Substitutions in an antibody Fv modelled against lumazine synthase

The starting design was an antibody Fv modelled against a largely helical patch of 6,7-dimethyl-8-ribityllumazine synthase from Akkermansiaceae. All structures and outcomes were computed rather than measured, so binding is only a model's prediction. Residues are numbered sequentially along each chain, not by an antibody scheme.

Target: MSSARITIVASRYNEQYTDALIENCIQELDIIMPGTRIEIVRVPGAYEVPVAVKRSIVLADKQPRVVIALGVIIKGSTDHADLIGASVTHSLQQIALDTLVPVIHEVILVNDEKQAFARCIGSALNRGREAARAATAMLELIEQPK

Starting design: VH: EVKLEESGGGLVQPGGSMKLSCAASGFSLGPIIIDWVRQSPEKGLEWVAEIFNFRGRLAIHYAESVKGRFTVSRDDSKSSVYLQMNSLRAEDTGIYYCSGEALYYWGQGTLVTVSA VL: QVVLTQSPGIMSASPGEKVTITCSASSSVDWMYWFQQKPGTSPKLWIYSTSDLVSGVPARFRGSGSGTSYSLTISRMEAEDAATYYCQQDDDDSLTFGGGTKLEIK

Computed backbone of the complex, before any changes:
Amino acid sequence: MSSARITIVASRYNEQYTDALIENCIQELDIIMPGTRIEIVRVPGAYEVPVAVKRSIVLADKQPRVVIALGVIIKGSTDHADLIGASVTHSLQQIALDTLVPVIHEVILVNDEKQAFARCIGSALNRGREAARAATAMLELIEQPK
Amino acid sequence: EVKLEESGGGLVQPGGSMKLSCAASGFSLGPIIIDWVRQSPEKGLEWVAEIFNFRGRLAIHYAESVKGRFTVSRDDSKSSVYLQMNSLRAEDTGIYYCSGEALYYWGQGTLVTVSA
Amino acid sequence: QVVLTQSPGIMSASPGEKVTITCSASSSVDWMYWFQQKPGTSPKLWIYSTSDLVSGVPARFRGSGSGTSYSLTISRMEAEDAATYYCQQDDDDSLTFGGGTKLEIK
Repeated sequence: MSSARITIVASRYNEQYTDALIENCIQELDIIMPGTRIEIVRVPGAYEVPVAVKRSIVLADKQPRVVIALGVIIKGSTDHADLIGASVTHSLQQIALDTLVPVIHEVILVNDEKQAFARCIGSALNRGREAARAATAMLELIEQPK
Repeated sequence: EVKLEESGGGLVQPGGSMKLSCAASGFSLGPIIIDWVRQSPEKGLEWVAEIFNFRGRLAIHYAESVKGRFTVSRDDSKSSVYLQMNSLRAEDTGIYYCSGEALYYWGQGTLVTVSA
Repeated sequence: QVVLTQSPGIMSASPGEKVTITCSASSSVDWMYWFQQKPGTSPKLWIYSTSDLVSGVPARFRGSGSGTSYSLTISRMEAEDAATYYCQQDDDDSLTFGGGTKLEIK
């Protein structure tokens, strides 16, 4: 069994919640894919995530098999939350299509800190753990013989 | 396994007081969101109050209909959240639920009846 | 404060029928949440963030909408779907529910 390489690109803005997304994602990866090589790249905000994802694929010495994009946009904390969310979503999809490297999109947009807590720290609907499960599913898909 | 259990309901006269408890198991109360939601035939589901605590940030919010009369508190040693209800009115009658993680987990509810 | 108005208040559907329950908001909201409640039980979160099904919710359920207009759809009614459904929005410091839609099986 070969060790997979996964890069996590995560924003810093709303750090209390984005740190929790990363922690939960890594914990779940350790459970379902022990021994996976994980590299973490931090960027200032969600808007900077797509360029760092593309750099991690195109300019890396060793290309990741899957990239996980994490971030938290709280609508009440920025006037342009919807615009940023839409831009990130479109850009991440395009990068995945252009490079054929799966990009797991969990740069989440929520109304308030209560929803950020539920998605980043809570146990039931945790988007960090879901990101790990999605990454594993995509890794299994791309490792299949054609 | 996360479990929430409400207790403390019963019959009370208008102007009276009552304290409801929400006992939590299966998670720590350190980082917590608990909402109190009540239900009556007349008003359906109605949000009452919220306690949110995370990494030194404590926020407590109340619905306008209960502000000044209801107080939320917590006791970490008992893994419990409380709703102190004062100056009760007939319109406060209903089943009171505690709910966790942004309304994902629900207890069974406890009935509060405010009647002369 | 956002007022949520559900329609219809009560409806009946035969097994296999498509069911649509609507929720109108008095002002634009970003996401709608849906709860199912059966008599004698607590509400259950059924659909979150407008369209995401809670784990264990049958795939015949769908949530959709934006702005002030949202809906819950059951593609093929089943007897176990008979319940009251509530919409809910969670805008900053303002958490409100719709009045409910009682769905009965014919």

Heavy-chain P31, I33, F52 and F54 gathered around target F117, beside salt bridges from heavy-chain D35 and E50 to target K114 and from heavy-chain R57 to target E113. CDR-H3 lay along the target loop from G122 to L125. Light-chain D30 paired with target K75, light-chain W31 covered target L109 to N111, and light-chain Y48 rested against target R119 and L125. Each round was compared with the parent sequence, the best design up to that point.

The first round tested heavy-chain F52L, which came out behind in the prediction. The CDR-H2 phenylalanine had lain against target E113 and F117, and with leucine the complex could not be placed reliably. The smaller side chain may have lacked the flat surface needed beside F117, though no new contacts could be read. The parent sequence was kept.

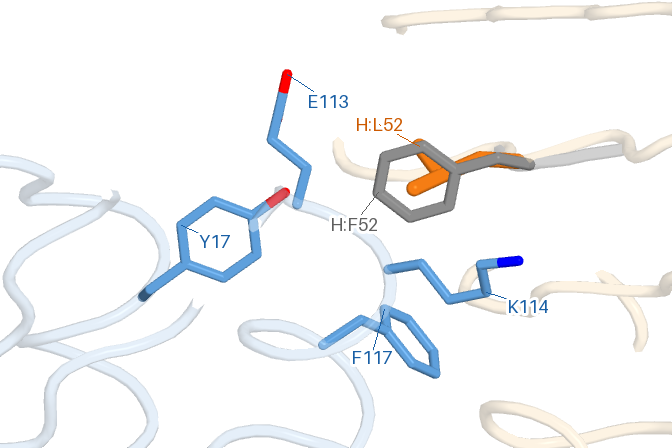
Heavy-chain F52L near target Y17, E113, K114 and F117, with the old side chain in gray, the new one in orange and target residues in blue. Dashes in these pictures mark polar contacts in a single prediction; the description keeps to bonds found in a majority of the models.

Heavy-chain Y105N and light-chain D91E came next, and together they underperformed in silico. The CDR-H3 tyrosine had hydrogen bonded to target S123 and covered A124, while the CDR-L3 aspartate only grazed target N111. The variant's pose was uncertain. Asparagine's shorter reach is a plausible cause, but the two substitutions were not separated, and neither was retained.

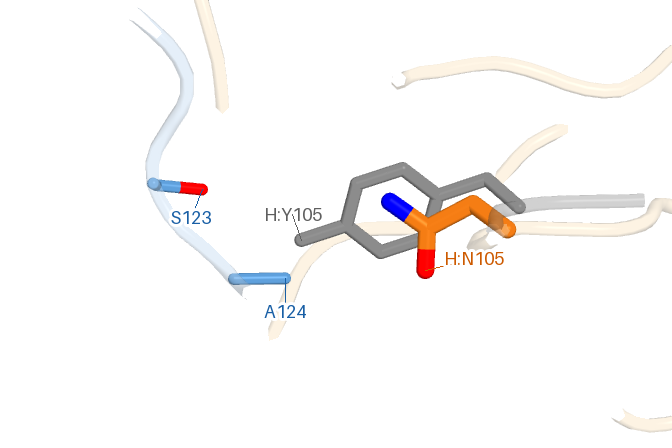
Heavy-chain Y105N beside target S123 and A124.

The third round paired heavy-chain F52R with light-chain W31L, and the predicted effect was strongly negative. Aromatic rings were removed from both the target F117 patch and the stretch from L109 to N111, and no dependable binding geometry emerged. This agreed with the earlier sensitivity of heavy-chain position 52, although the leucine's share was unknown. Both were dropped.

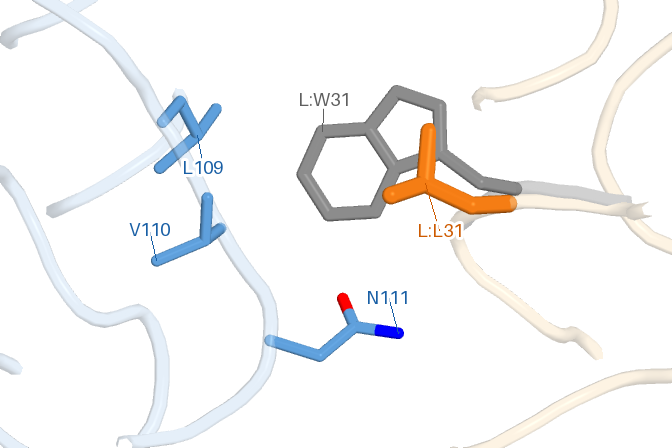
Light-chain W31L near target L109, V110 and N111, with the variant laid onto the earlier design's pose.

Heavy-chain L29Y with light-chain Y48W outperformed the parent sequence in silico. The CDR-H1 leucine had made no consistent contact, whereas tyrosine reached target F117 and I121. The framework tryptophan kept the contacts with target R119 and L125 and added Q115. Nearby, light-chain Y33 gained a hydrogen bond to target Q115 and light-chain D52 a salt bridge to R119, while heavy-chain F54 left target Q16. Either larger side chain could have helped by burying more surface, and both were carried forward.

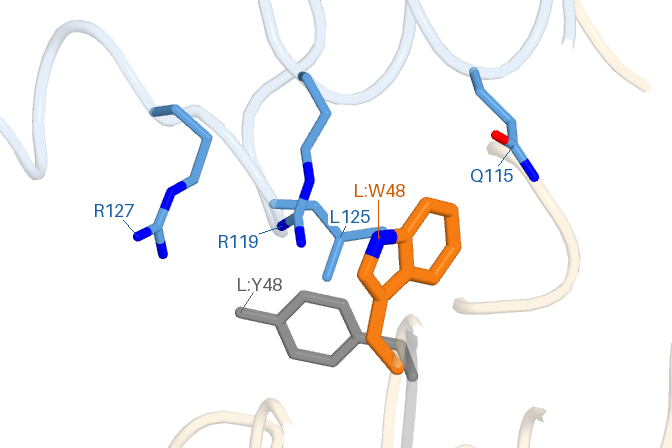
Light-chain Y48W among target Q115, R119, L125 and R127.

In the fifth round, heavy-chain I33F had a negative predicted effect. Phenylalanine touched target K114 and F117 just as isoleucine had, so the contacts did not explain the result. A ring may have been too bulky for this part of CDR-H1. The isoleucine stayed.

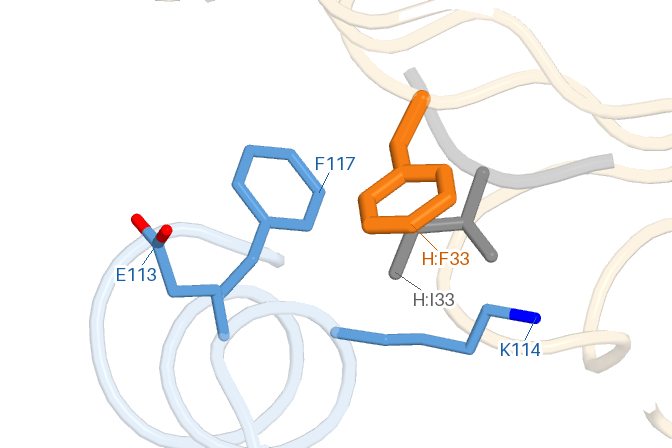
Heavy-chain I33F beside target E113, K114 and F117.

Heavy-chain R55G and light-chain W31D together finished about level with the parent sequence in the prediction. The CDR-H2 arginine had only brushed target Q16, and glycine made no lasting contact. Aspartate traded the tryptophan's cover of target L109 to N111 for hydrogen bonds to N111 and Q115, while light-chain D90 lost its own bond to Q115. Gains and losses may have cancelled, suggesting that light-chain position 31 could accept a polar residue. The pair was not adopted.

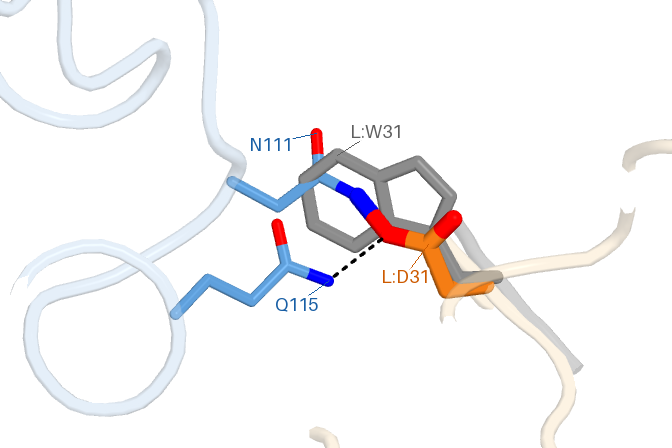
Light-chain W31D near target N111 and Q115, with the old binder laid onto the new pose.

Round seven introduced light-chain D30F, which came out ahead in the prediction. The CDR-L1 aspartate had formed a salt bridge with target K75 but also sat near the like charge of target D82. Phenylalanine lay against both, as well as L109 and N111. Light-chain D91 took over the bridge to K75, and light-chain W31 lost touch with N111. The gain probably came from relieving repulsion and adding nonpolar contact while the lysine still had a partner. F30 entered the parent sequence.

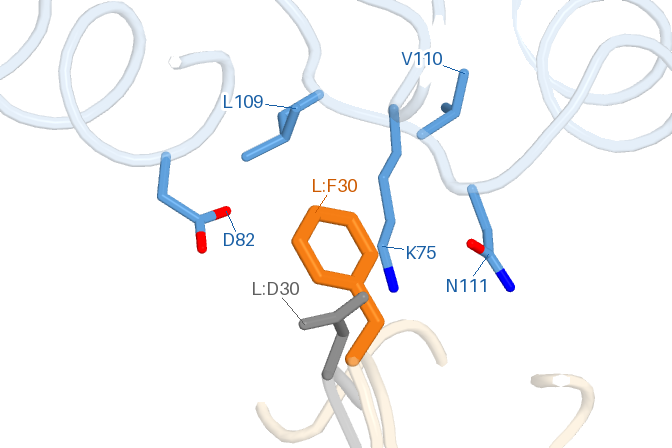
Light-chain D30F among target K75, D82, L109, V110 and N111.

Heavy-chain I32A then underperformed in silico. The CDR-H1 isoleucine had come to rest against target F117, and alanine still touched that ring, presumably over less area. Heavy-chain F54 lost target Y17, light-chain W48 lost Q115, and the salt bridge from light-chain D52 moved from R119 to R127. These distant changes suggested that the isoleucine helped seat the whole Fv, and it was kept.

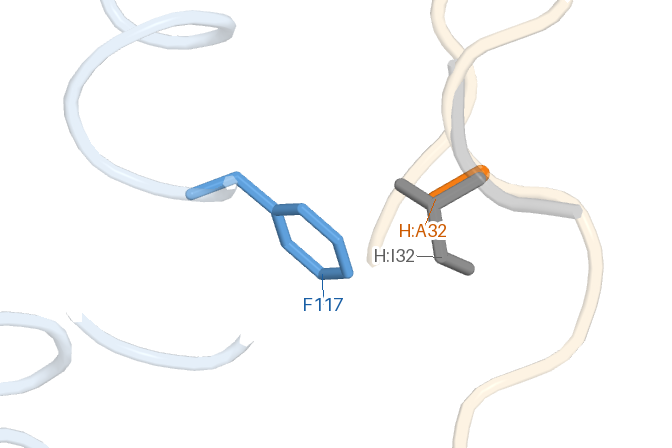
Heavy-chain I32A next to target F117.

For light-chain Y33G, in round nine, the predicted effect was negative. Glycine could not replace the CDR-L1 tyrosine's hydrogen bond to target Q115, and light-chain D91 lost its links to target K75 and N111. New contacts from light-chain F30 and W31 to target V110 apparently did not compensate. The tyrosine, which may also have braced the loop, remained.

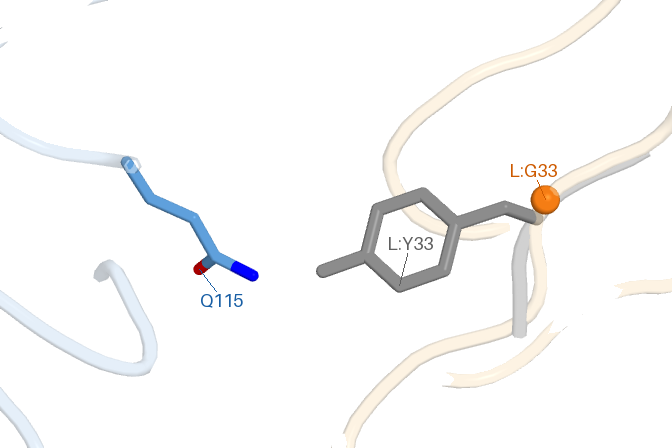
Light-chain Y33G near target Q115.

Heavy-chain F54M combined with heavy-chain E101M fell far behind in the prediction. Methionine at 54 kept target Y17 and F117 but lost I121. Methionine at 101 touched target F117, A118 and G122, but gave up the glutamate's hydrogen bond to the S123 backbone. Heavy-chain F52 also parted from F117. Flexible nonpolar chains seemed poor replacements for a rigid ring and a hydrogen-bond acceptor, though the cost could not be divided between them. Both were discarded.

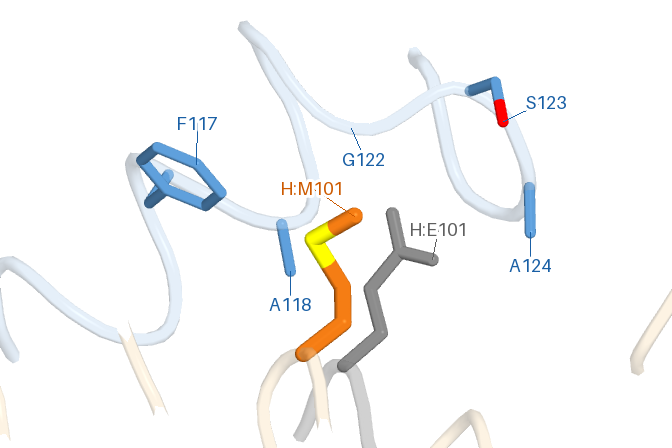
Heavy-chain E101M among target F117, A118, G122, S123 and A124.

In round eleven, light-chain W31E outperformed the parent sequence in silico. The tryptophan by then touched only target L109, whereas glutamate formed a salt bridge with target R119, which light-chain D52 released. Light-chain Y33 gained a hydrogen bond to the same arginine, light-chain F30 added target V110, and light-chain W48 exchanged Q115 for R127. Glutamate's extra length may explain why it reached R119 when aspartate had not, although aspartate was tested in a different background. E31 was carried forward.

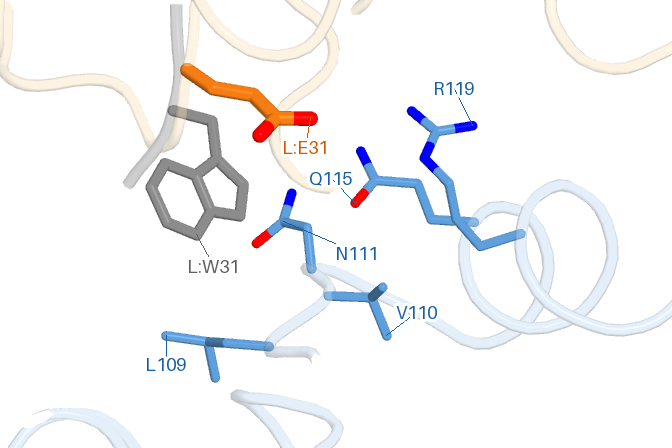
Light-chain W31E with target L109, V110, N111, Q115 and R119.

Heavy-chain E50W and F52I together had a large negative predicted effect. The glutamate's salt bridge to target K114 gave way to a glancing tryptophan contact, and isoleucine held none of the phenylalanine's contacts with target E113, K114 and F117. Heavy-chain D35 regained a bridge to K114, but light-chain D90 lost one. Stripping both a counter-charge and a ring from this area probably caused the decline. The parent sequence was unchanged.

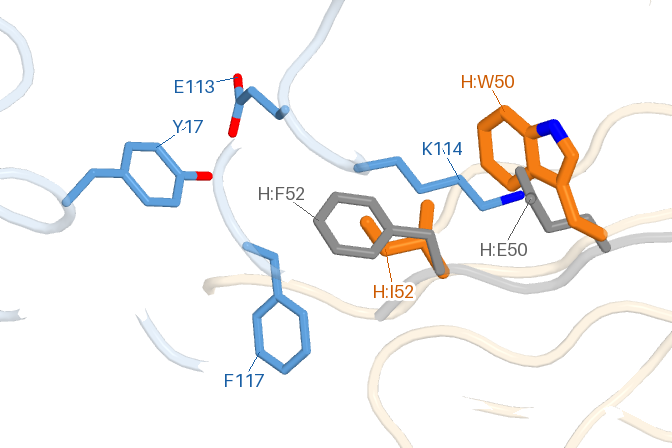
Heavy-chain F52I and E50W near target Y17, E113, K114 and F117.

Round thirteen combined heavy-chain I32E with light-chain F30Q and came out behind in the prediction. Glutamate still met target F117, but put a charge against a nonpolar ring. Glutamine touched target L109 and hydrogen bonded to its backbone, yet lost the phenylalanine's contacts with K75, V110 and N111. Earlier rounds had favored the hydrophobic residue at each position, so either substitution could have contributed. Neither was kept.

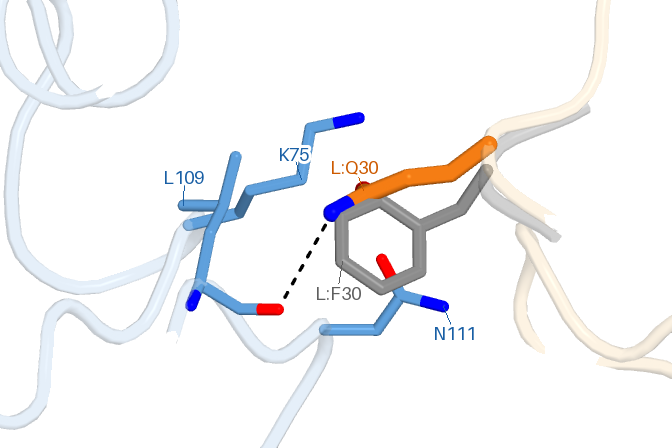
Light-chain F30Q near target K75, L109 and N111, with the old binder laid onto the new pose.

With heavy-chain I33S and A102E, the predicted effect was positive. Serine gave up target F117 and only skimmed K114. In CDR-H3, alanine had no longer been making consistent contact, whereas glutamate formed a salt bridge with target R119, hydrogen bonded to Q115 and lay against A118 and L125. Heavy-chain D35 also bridged to K114 again. The glutamate's contacts offered the likelier explanation, but it was not tested apart from the serine. Both were retained.

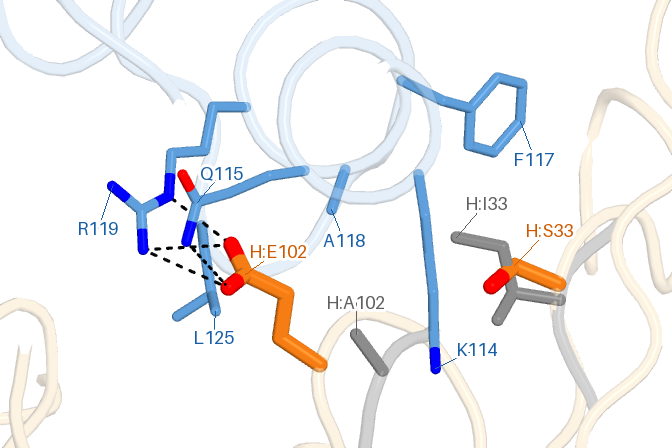
Heavy-chain A102E and I33S with target K114, Q115, F117, A118, R119 and L125.

That variant was the best overall, finishing far ahead of the starting design in the prediction, with a confidently modelled interface. It carried heavy-chain L29Y, I33S and A102E, and light-chain D30F, W31E and Y48W.

Final design: VH: EVKLEESGGGLVQPGGSMKLSCAASGFSYGPISIDWVRQSPEKGLEWVAEIFNFRGRLAIHYAESVKGRFTVSRDDSKSSVYLQMNSLRAEDTGIYYCSGEELYYWGQGTLVTVSA VL: QVVLTQSPGIMSASPGEKVTITCSASSSVFEMYWFQQKPGTSPKLWIWSTSDLVSGVPARFRGSGSGTSYSLTISRMEAEDAATYYCQQDDDDSLTFGGGTKLEIK

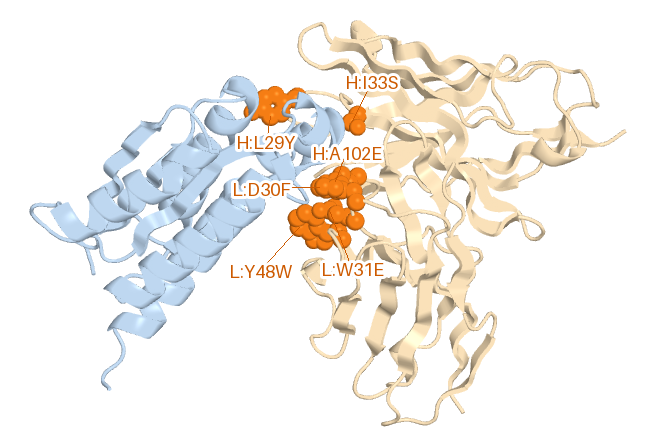
The whole final complex, with the target in pale blue, the binder in pale orange and side chains that differ from the start as orange spheres.

Overall, the predictions favored hydrophobic cover around target F117 and I121, supplied by heavy-chain Y29, I32, F52 and F54. They favored acidic partners for target K114, from heavy-chain D35 and E50 and light-chain D90, and glutamates reaching target R119 and Q115, from heavy-chain position 102 and light-chain position 31. Light-chain F30 suited the surface from target K75 to L109 and N111, light-chain Y33 bonded to Q115 and R119, and light-chain W48 covered R119, L125 and R127. Heavy-chain E101 and Y105 provided hydrogen bonds to the target loop at S123, though each was changed only alongside another substitution.

The predictions disfavored replacing heavy-chain F52, shrinking heavy-chain I32 or light-chain Y33, and putting phenylalanine at heavy-chain position 33. Acidic residues appeared best placed beside the target's basic side chains, and best kept away from target D82 and the F117 ring.